# Reading a nanobody interface on a tetratricopeptide repeat protein

The starting design is a nanobody (VHH) that sits against a helical face of its target, a tetratricopeptide repeat protein from sulfur-oxidizing symbionts. Every structure and binding effect described here, however plausible, is a prediction and has not been measured.

Target sequence: MLKKMTLDELKAELNAINSSDNHTRKIEICTQILELIPEEAKDDKFKAFNDRGSTYANLGEYQKAINDYYQSIQ

Starting design: QVQLQESGGGLVQPGGSLRLSCAASGRIFSDDGMSWFRQAPGKEREFVAVAFSSRGSSFYADSVQGRFTVSRDDAKNTVYLQMNSLKPEDTAVYYCAIFRYRPGEPNALYWGQGTQVTVSS

Modelled complex:
Amino acid sequence: MLKKMTLDELKAELNAINSSDNHTRKIEICTQILELIPEEAKDDKFKAFNDRGSTYANLGEYQKAINDYYQSIQ
Amino acid sequence: QVQLQESGGGLVQPGGSLRLSCAASGRIFSDDGMSWFRQAPGKEREFVAVAFSSRGSSFYADSVQGRFTVSRDDAKNTVYLQMNSLKPEDTAVYYCAIFRYRPGEPNALYWGQGTQVTVSS
């Protein structure tokens, strides 16, 4: 079956690369998670935005970082 | 237009503490990201912390988590950075910044002038 990663698979990879320097992959995974979760899944939304925001901060993308932190608490 | 003025910087020994203040001119909204950045000589400016008043939420760079605390006093239009357990690598100019979000419009960003923090024996 040729399909994109499932939500569970994305979450598993994000956890596996948590301490890595693979910033591009972290952003891709968090972005895909945000596209798949329903709006009412607030815990998943918080984690994905928070992780992507932290990755942007490590890259020096400060406006993107703080925007993601803002979105995480909406 | 918002103007920001930092204060409280100085020289401190390793393991010491400092409290930085940043006074804002004009109105501060609960959804403003009241934040701190720092820049060491020869390095790029880096994120330190941000506080949002609307839910009492704050976020920190990994390098300062557990040692620094950002807080805000919206009645005084002021944000604070309590810095504990200071290390020589915390030596930098510290900048206050406000990130302002407006639905349907470009986000606005305001910077302060900076205050020097030096951690040295």

Numbering is sequential along each chain, without an antibody scheme. Substitutions are always in the binder.

The binder's framework residues F37 and F47 rest on target Y62 and I66. Its CDR2 loop gathers around target Y69 and I73, while CDR3 lies over target Q63, I66, N67 and Y70. Each design is compared with the parent sequence, the best so far, beginning with the starting design.

## 1. V50W and R55Y

Problem: Binder V50 grazes target I66 and Y69, while R55 lies against target I73 and hydrogen-bonds to the backbone of I73 and Q74. What do V50W and R55Y do?

Solution: Computed binding goes down, and no reliable pose emerges. Tryptophan may crowd the interface, and tyrosine may not reproduce arginine's hydrogen bonds.

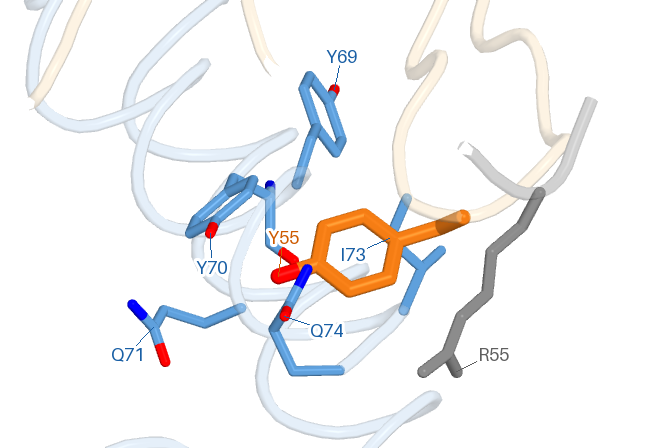
R55Y is overlaid on the earlier pose near target I73 and Q74, with the old side chain gray, the new one orange and target residues blue. In every panel, a dashed line is a polar contact in that particular model; some don't hold up in repeat predictions, and the text doesn't count them.

## 2. S35V and F59I

Problem: Binder S35 brushes target I66, and F59 rests on target F46, Y69 and I73. How do S35V and F59I fare?

Solution: The design is expected to be a weaker binder, and its placement is uncertain. Isoleucine is hydrophobic but may lack the flat surface that suits these aromatic neighbours.

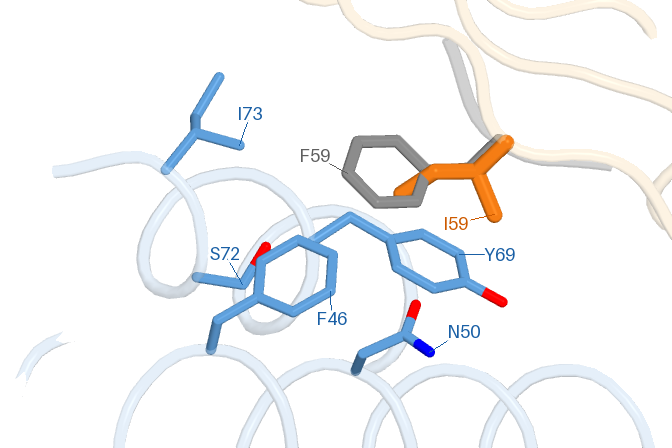
F59I is overlaid on the earlier pose beside target F46, Y69 and I73.

## 3. R55F, Y101N and L109I

Problem: Binder R55 holds the target's C-terminal backbone, and L109 skims target Q63. Y101 covers target I66, N67 and Y70, hydrogen-bonding to the N67 backbone. What follows from R55F, Y101N and L109I?

Solution: Predicted affinity decreases, with no dependable pose. Losing the ring at 101 or arginine's hydrogen bonds could each be responsible.

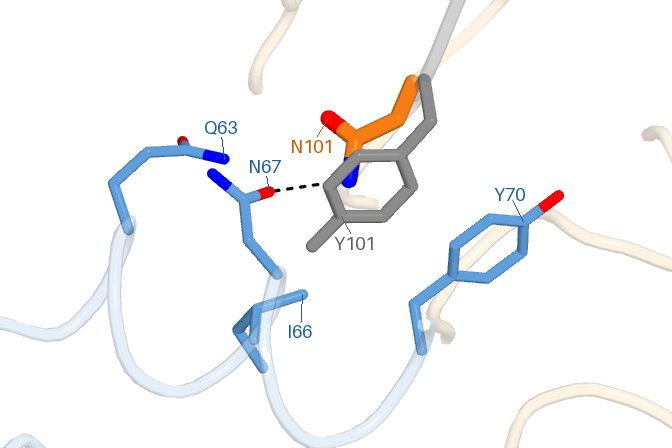
Y101N is shown with target I66, N67 and Y70.

## 4. D31I and F52D

Problem: Binder D31 leans on target Y70, and F52 nestles among target Y69, Y70 and I73. What happens with D31I and F52D?

Solution: The result is a large predicted loss, and the complex is poorly defined. Aspartate at 52 probably puts a charge where burial is costly.

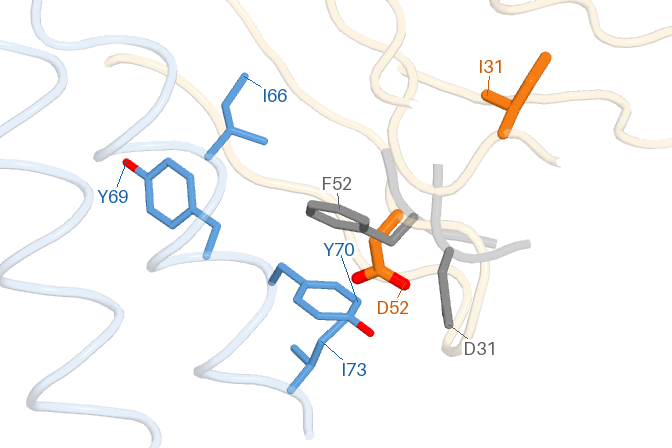
F52D and D31I are overlaid on the earlier pose near target Y69, Y70 and I73.

## 5. F52V and F59L

Problem: Binder F52 and F59 both contact target Y69 and I73. Can F52V and F59L do that job with aliphatic side chains?

Solution: Computed binding goes down sharply, leaving no trustworthy pose. Hydrophobicity alone seems insufficient, so ring size or shape probably matters at one or both positions.

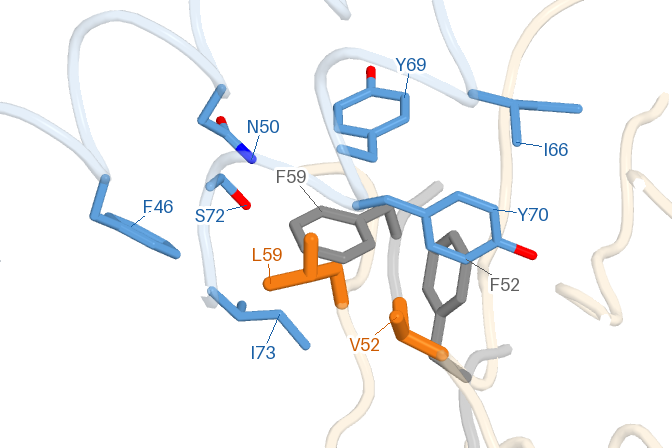
F59L and F52V appear with target F46, Y69, Y70 and I73.

## 6. F52W, R55N and F59L

Problem: Binder F52, R55 and F59 all touch target I73. What is the effect of F52W, R55N and F59L?

Solution: A weaker binder is expected, and its orientation is unresolved. Tryptophan keeps an aromatic surface at 52, but the two accompanying substitutions prevent a verdict on its fit.

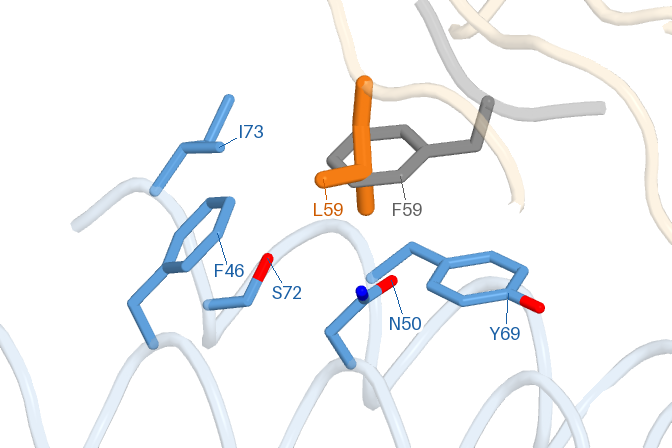
F59L is shown beside target F46, Y69 and I73.

## 7. F52D, F99R and N107S

Problem: Binder F52 meets target Y69, Y70 and I73, F99 lies on target Q63 and I66, and N107 has no lasting contact. How do F52D, F99R and N107S perform?

Solution: Predicted affinity decreases greatly, without a credible pose. Replacing two contacting rings with charged groups probably disrupts the hydrophobic centre of the interface.

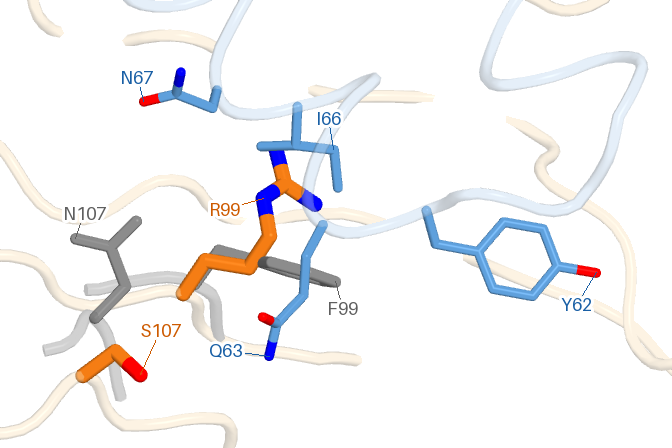
F99R and N107S are overlaid on the earlier pose near target Q63 and I66.

## 8. R55N and S57D

Problem: Binder R55 and S57 flank target I73, with R55 also bonding to the nearby backbone. What comes of R55N and S57D?

Solution: There is a predicted loss, and the model cannot place the binder reliably. Asparagine may be too short to reach, and aspartate may be unwelcome beside isoleucine.

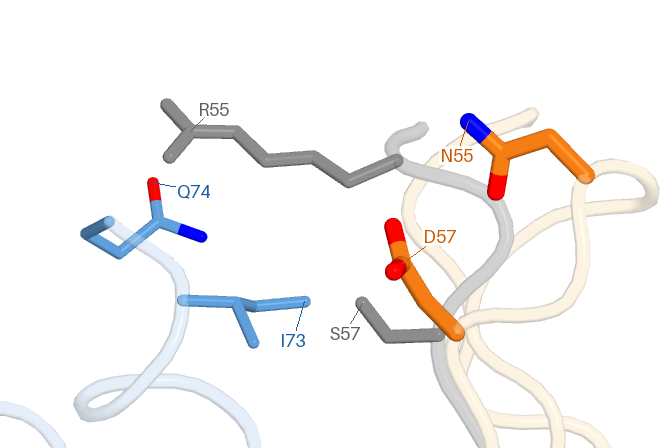
R55N and S57D are overlaid on the earlier pose by target I73 and Q74.

## 9. S35G and F52V

Problem: Binder S35 lightly touches target I66, while F52 spans target Y69, Y70 and I73. What does shrinking both, through S35G and F52V, do?

Solution: Computed binding goes down and the pose is uncertain. F59 is intact this time, which suggests that the ring at 52 matters in itself, although glycine could also contribute.

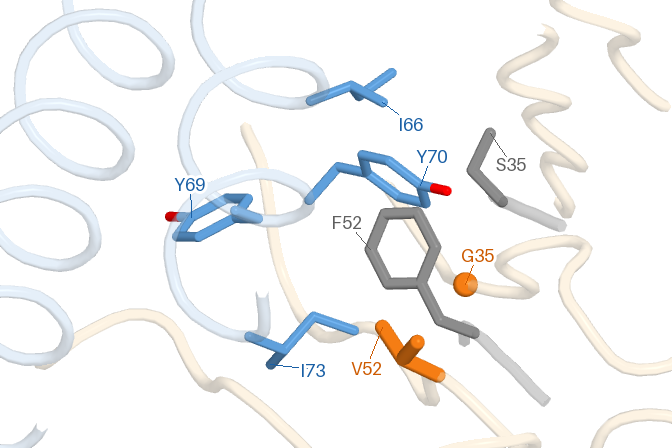
F52V and S35G are shown with target I66, Y69, Y70 and I73.

## 10. V50M and N107T

Problem: Binder V50 only just reaches target I66 and Y69, and N107 makes no steady contact. What do V50M and N107T bring?

Solution: The design is expected to be a weaker binder, with no settled pose. The sparse original contacts do not explain this, though both larger residues tried at 50 may lack room.

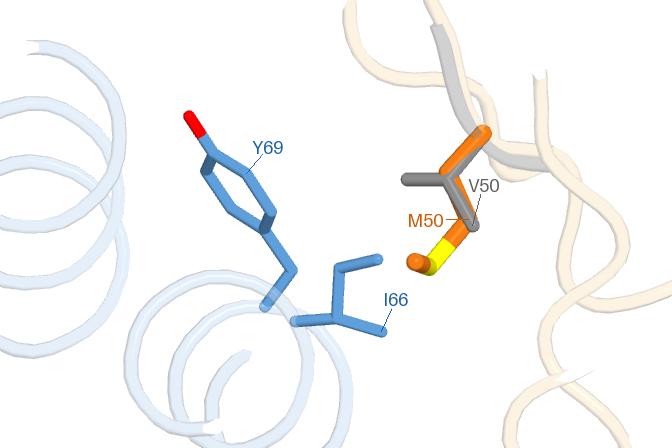
V50M is overlaid on the earlier pose near target I66 and Y69.

## 11. F59Y, N107R and L109G

Problem: Binder F59 contacts target F46, Y69 and I73, N107 has no regular partner, and L109 grazes target Q63. How do F59Y, N107R and L109G compare?

Solution: Predicted affinity decreases, and the binder's position is unclear. The added hydroxyl at 59 may fit poorly, or the other substitutions may unsettle CDR3.

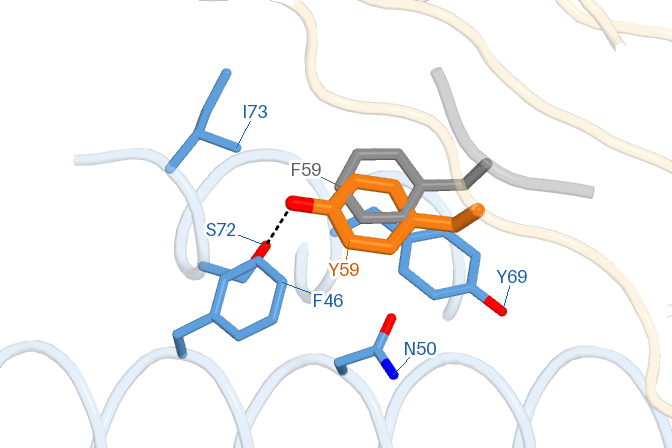
F59Y appears beside target F46, Y69 and I73.

## 12. S54L and L109I

Problem: Binder S54 and L109 make only glancing contact with target I73 and Q63, respectively. What do S54L and L109I change?

Solution: They give a large predicted gain, and this design becomes the parent sequence. Binder L54 now packs against target I73, and I109 against target Q63. Leucine plausibly buries hydrophobic surface that serine leaves exposed, but neither substitution is tested alone.

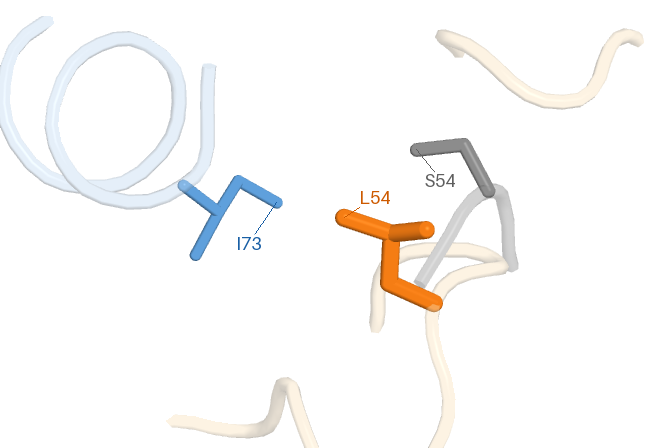
S54L is shown next to target I73.

## 13. Y101D and I109Y

Problem: Binder Y101 covers target I66, N67 and Y70 and hydrogen-bonds to N67, while I109 rests on target Q63. What results from Y101D and I109Y?

Solution: Computed binding goes down. Binder D101 only brushes target Y70. Y109 reaches target Q63 and I66, but binder F99 loses Q63. The new ring apparently cannot make up for the lost packing.

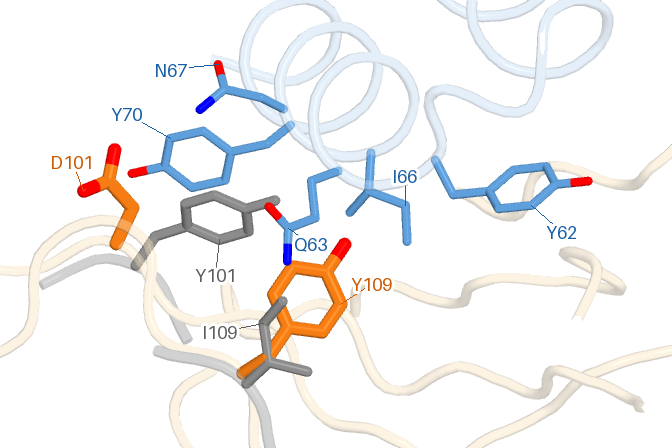
Y101D and I109Y are shown with target Q63, I66, N67 and Y70.

## 14. D31N, F59Y and Y101D

Problem: Binder D31 and Y101 share target Y70, and F59 sits on target F46, Y69 and I73. How do D31N, F59Y and Y101D fare?

Solution: A much weaker binder is expected, with no convincing pose. Aspartate at 101 is again a suspect, and the other substitutions may deepen the loss.

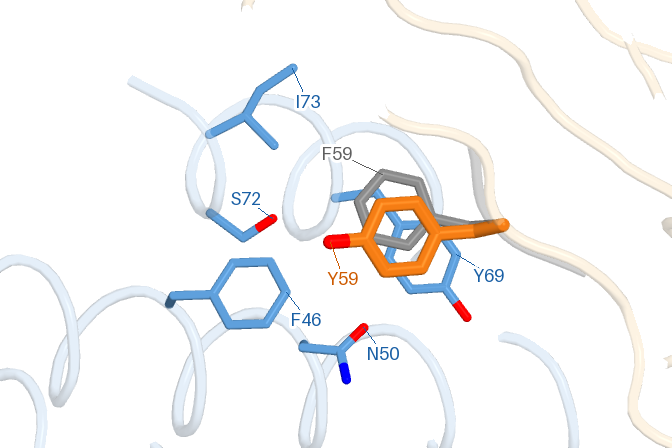
F59Y is overlaid on the earlier pose beside target F46, Y69 and I73.

## 15. F52R and Y101R

Problem: Binder F52 and Y101 both press on target Y70. Arginine can stack against aromatic rings, so what happens with F52R and Y101R?

Solution: Predicted affinity decreases steeply, and no pose is well supported. Flexible, charged side chains seem to be poor replacements for rings on this largely hydrophobic patch.

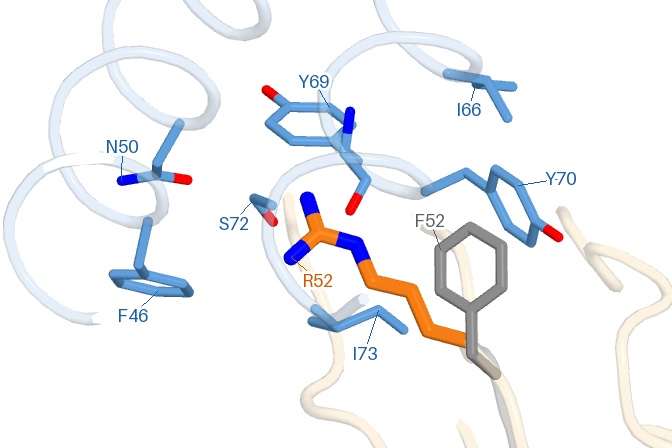
F52R is overlaid on the earlier pose near target Y69, Y70 and I73.

## 16. D31S, Y101F and E105G

Problem: Binder D31 contacts target Y70, Y101 packs on target I66, N67 and Y70 with a hydrogen bond to N67, and E105 has no steady partner. What do D31S, Y101F and E105G do?

Solution: Computed binding goes up, and all three enter the parent sequence. Binder F101 keeps the packing without the hydrogen bond, so the ring seems to be what counts. S31 only skims target Y70, and G105 forms no lasting contact. These contacts do not explain the gain, though removing two negative charges may help.

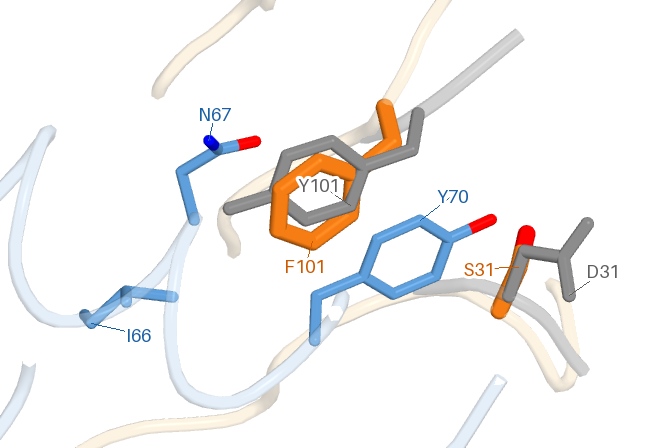
Y101F and D31S appear with target I66, N67 and Y70.

## 17. F52Y and S53R

Problem: Binder F52 lies among target Y69, Y70 and I73, while S53 makes no sustained contact. What follows from F52Y and S53R?

Solution: Predicted affinity increases, making this the parent sequence, and the pose shifts. Binder Y52 packs against target F46, N50, Y69 and I73 and hydrogen-bonds to N50. R53 has no steady partner.

The framework moves too. Binder F37 trades target I66 for A57. Binder F47 leaves target Y62 and I66, meets target S54, and bonds through its backbone to target N58. Tyrosine may help by keeping the ring while adding a polar anchor, but an indirect role for R53 remains possible.

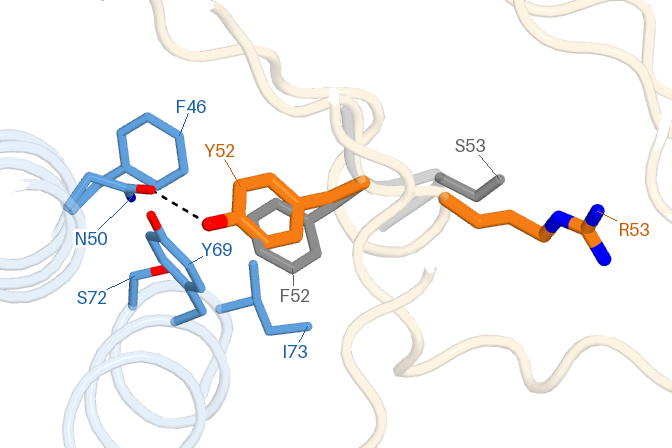
F52Y and S53R are shown near target F46, N50, Y69 and I73, with the old binder overlaid on the new pose.

## 18. Y52H, F59L and N107H

Problem: In the shifted pose, binder Y52 bonds to target N50, and F59 lies on target F46, K47, N50 and D51. N107 now hydrogen-bonds to target Q63 and N67 and touches I66. What do Y52H, F59L and N107H do?

Solution: The predicted loss is large, and the pose becomes unreliable. Histidine may be too short to replace tyrosine at 52 and the wrong shape for the hydrogen bonds at 107, while 59 loses its ring.

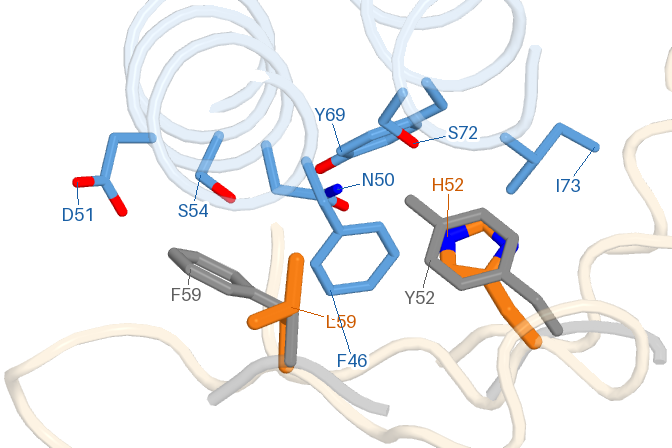
Y52H and F59L are shown with target F46, N50, D51 and Y69.

## 19. S31N and F59L

Problem: Binder S31 now rests on target Y70, and F59 spans target F46, K47, N50 and D51. What is the effect of S31N and F59L?

Solution: Computed binding goes down markedly. Binder L59 retains only target N50, N31 grazes target Y70 and I73, and binder L54 loses its packing on I73. Leucine probably cannot cover phenylalanine's footprint, though N31 may share the blame.

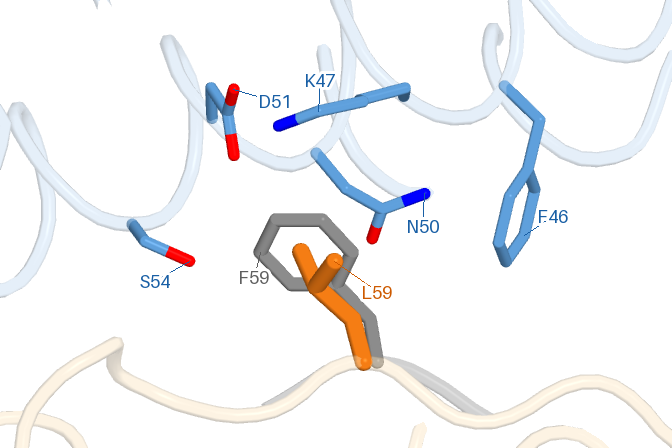
F59L appears beside target F46, K47, N50 and D51.

## What the target favors

The best overall is design 17, carrying D31S, F52Y, S53R, S54L, Y101F, E105G and L109I. It is expected to be a much stronger binder than the start, and its interface is modelled with confidence.

Final design: QVQLQESGGGLVQPGGSLRLSCAASGRIFSSDGMSWFRQAPGKEREFVAVAYRLRGSSFYADSVQGRFTVSRDDAKNTVYLQMNSLKPEDTAVYYCAIFRFRPGGPNAIYWGQGTQVTVSS

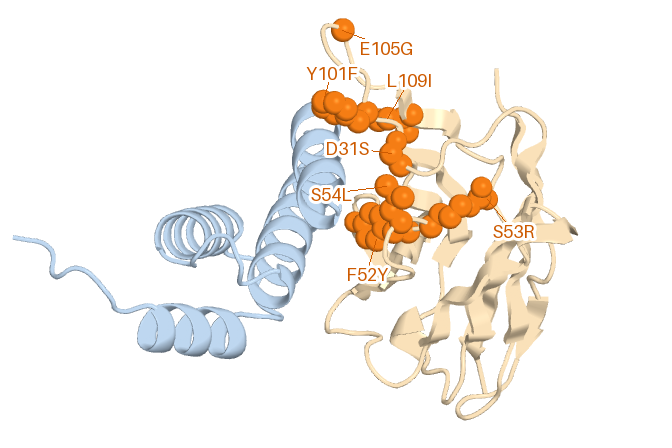
The whole final complex shows the target in pale blue, the binder in pale orange and side chains differing from the start as orange spheres.

The predictions favor aromatic rings across the target's helical face. Binder Y52 contacts target F46, Y69 and I73 and bonds to N50. Binder F59 covers target F46, K47, N50 and D51, and every design replacing it shows a predicted loss. Binder F99 covers target I66 and Y69, and F101 meets target Y70.

Around these rings, the predictions favor binder L54 and R55 against target I73, a small serine at 31 beside target Y70, and N107 hydrogen-bonding to target Q63 and N67. Binder I109 and W111 rest on target Y62, with F37 and F47 providing framework support.

They disfavor charged or smaller side chains at binder 52 and 101, a charge at 99, and extra bulk at 50. Because every design combines substitutions, these preferences are inferences from recurring patterns, and those resting on one or two designs are the least certain.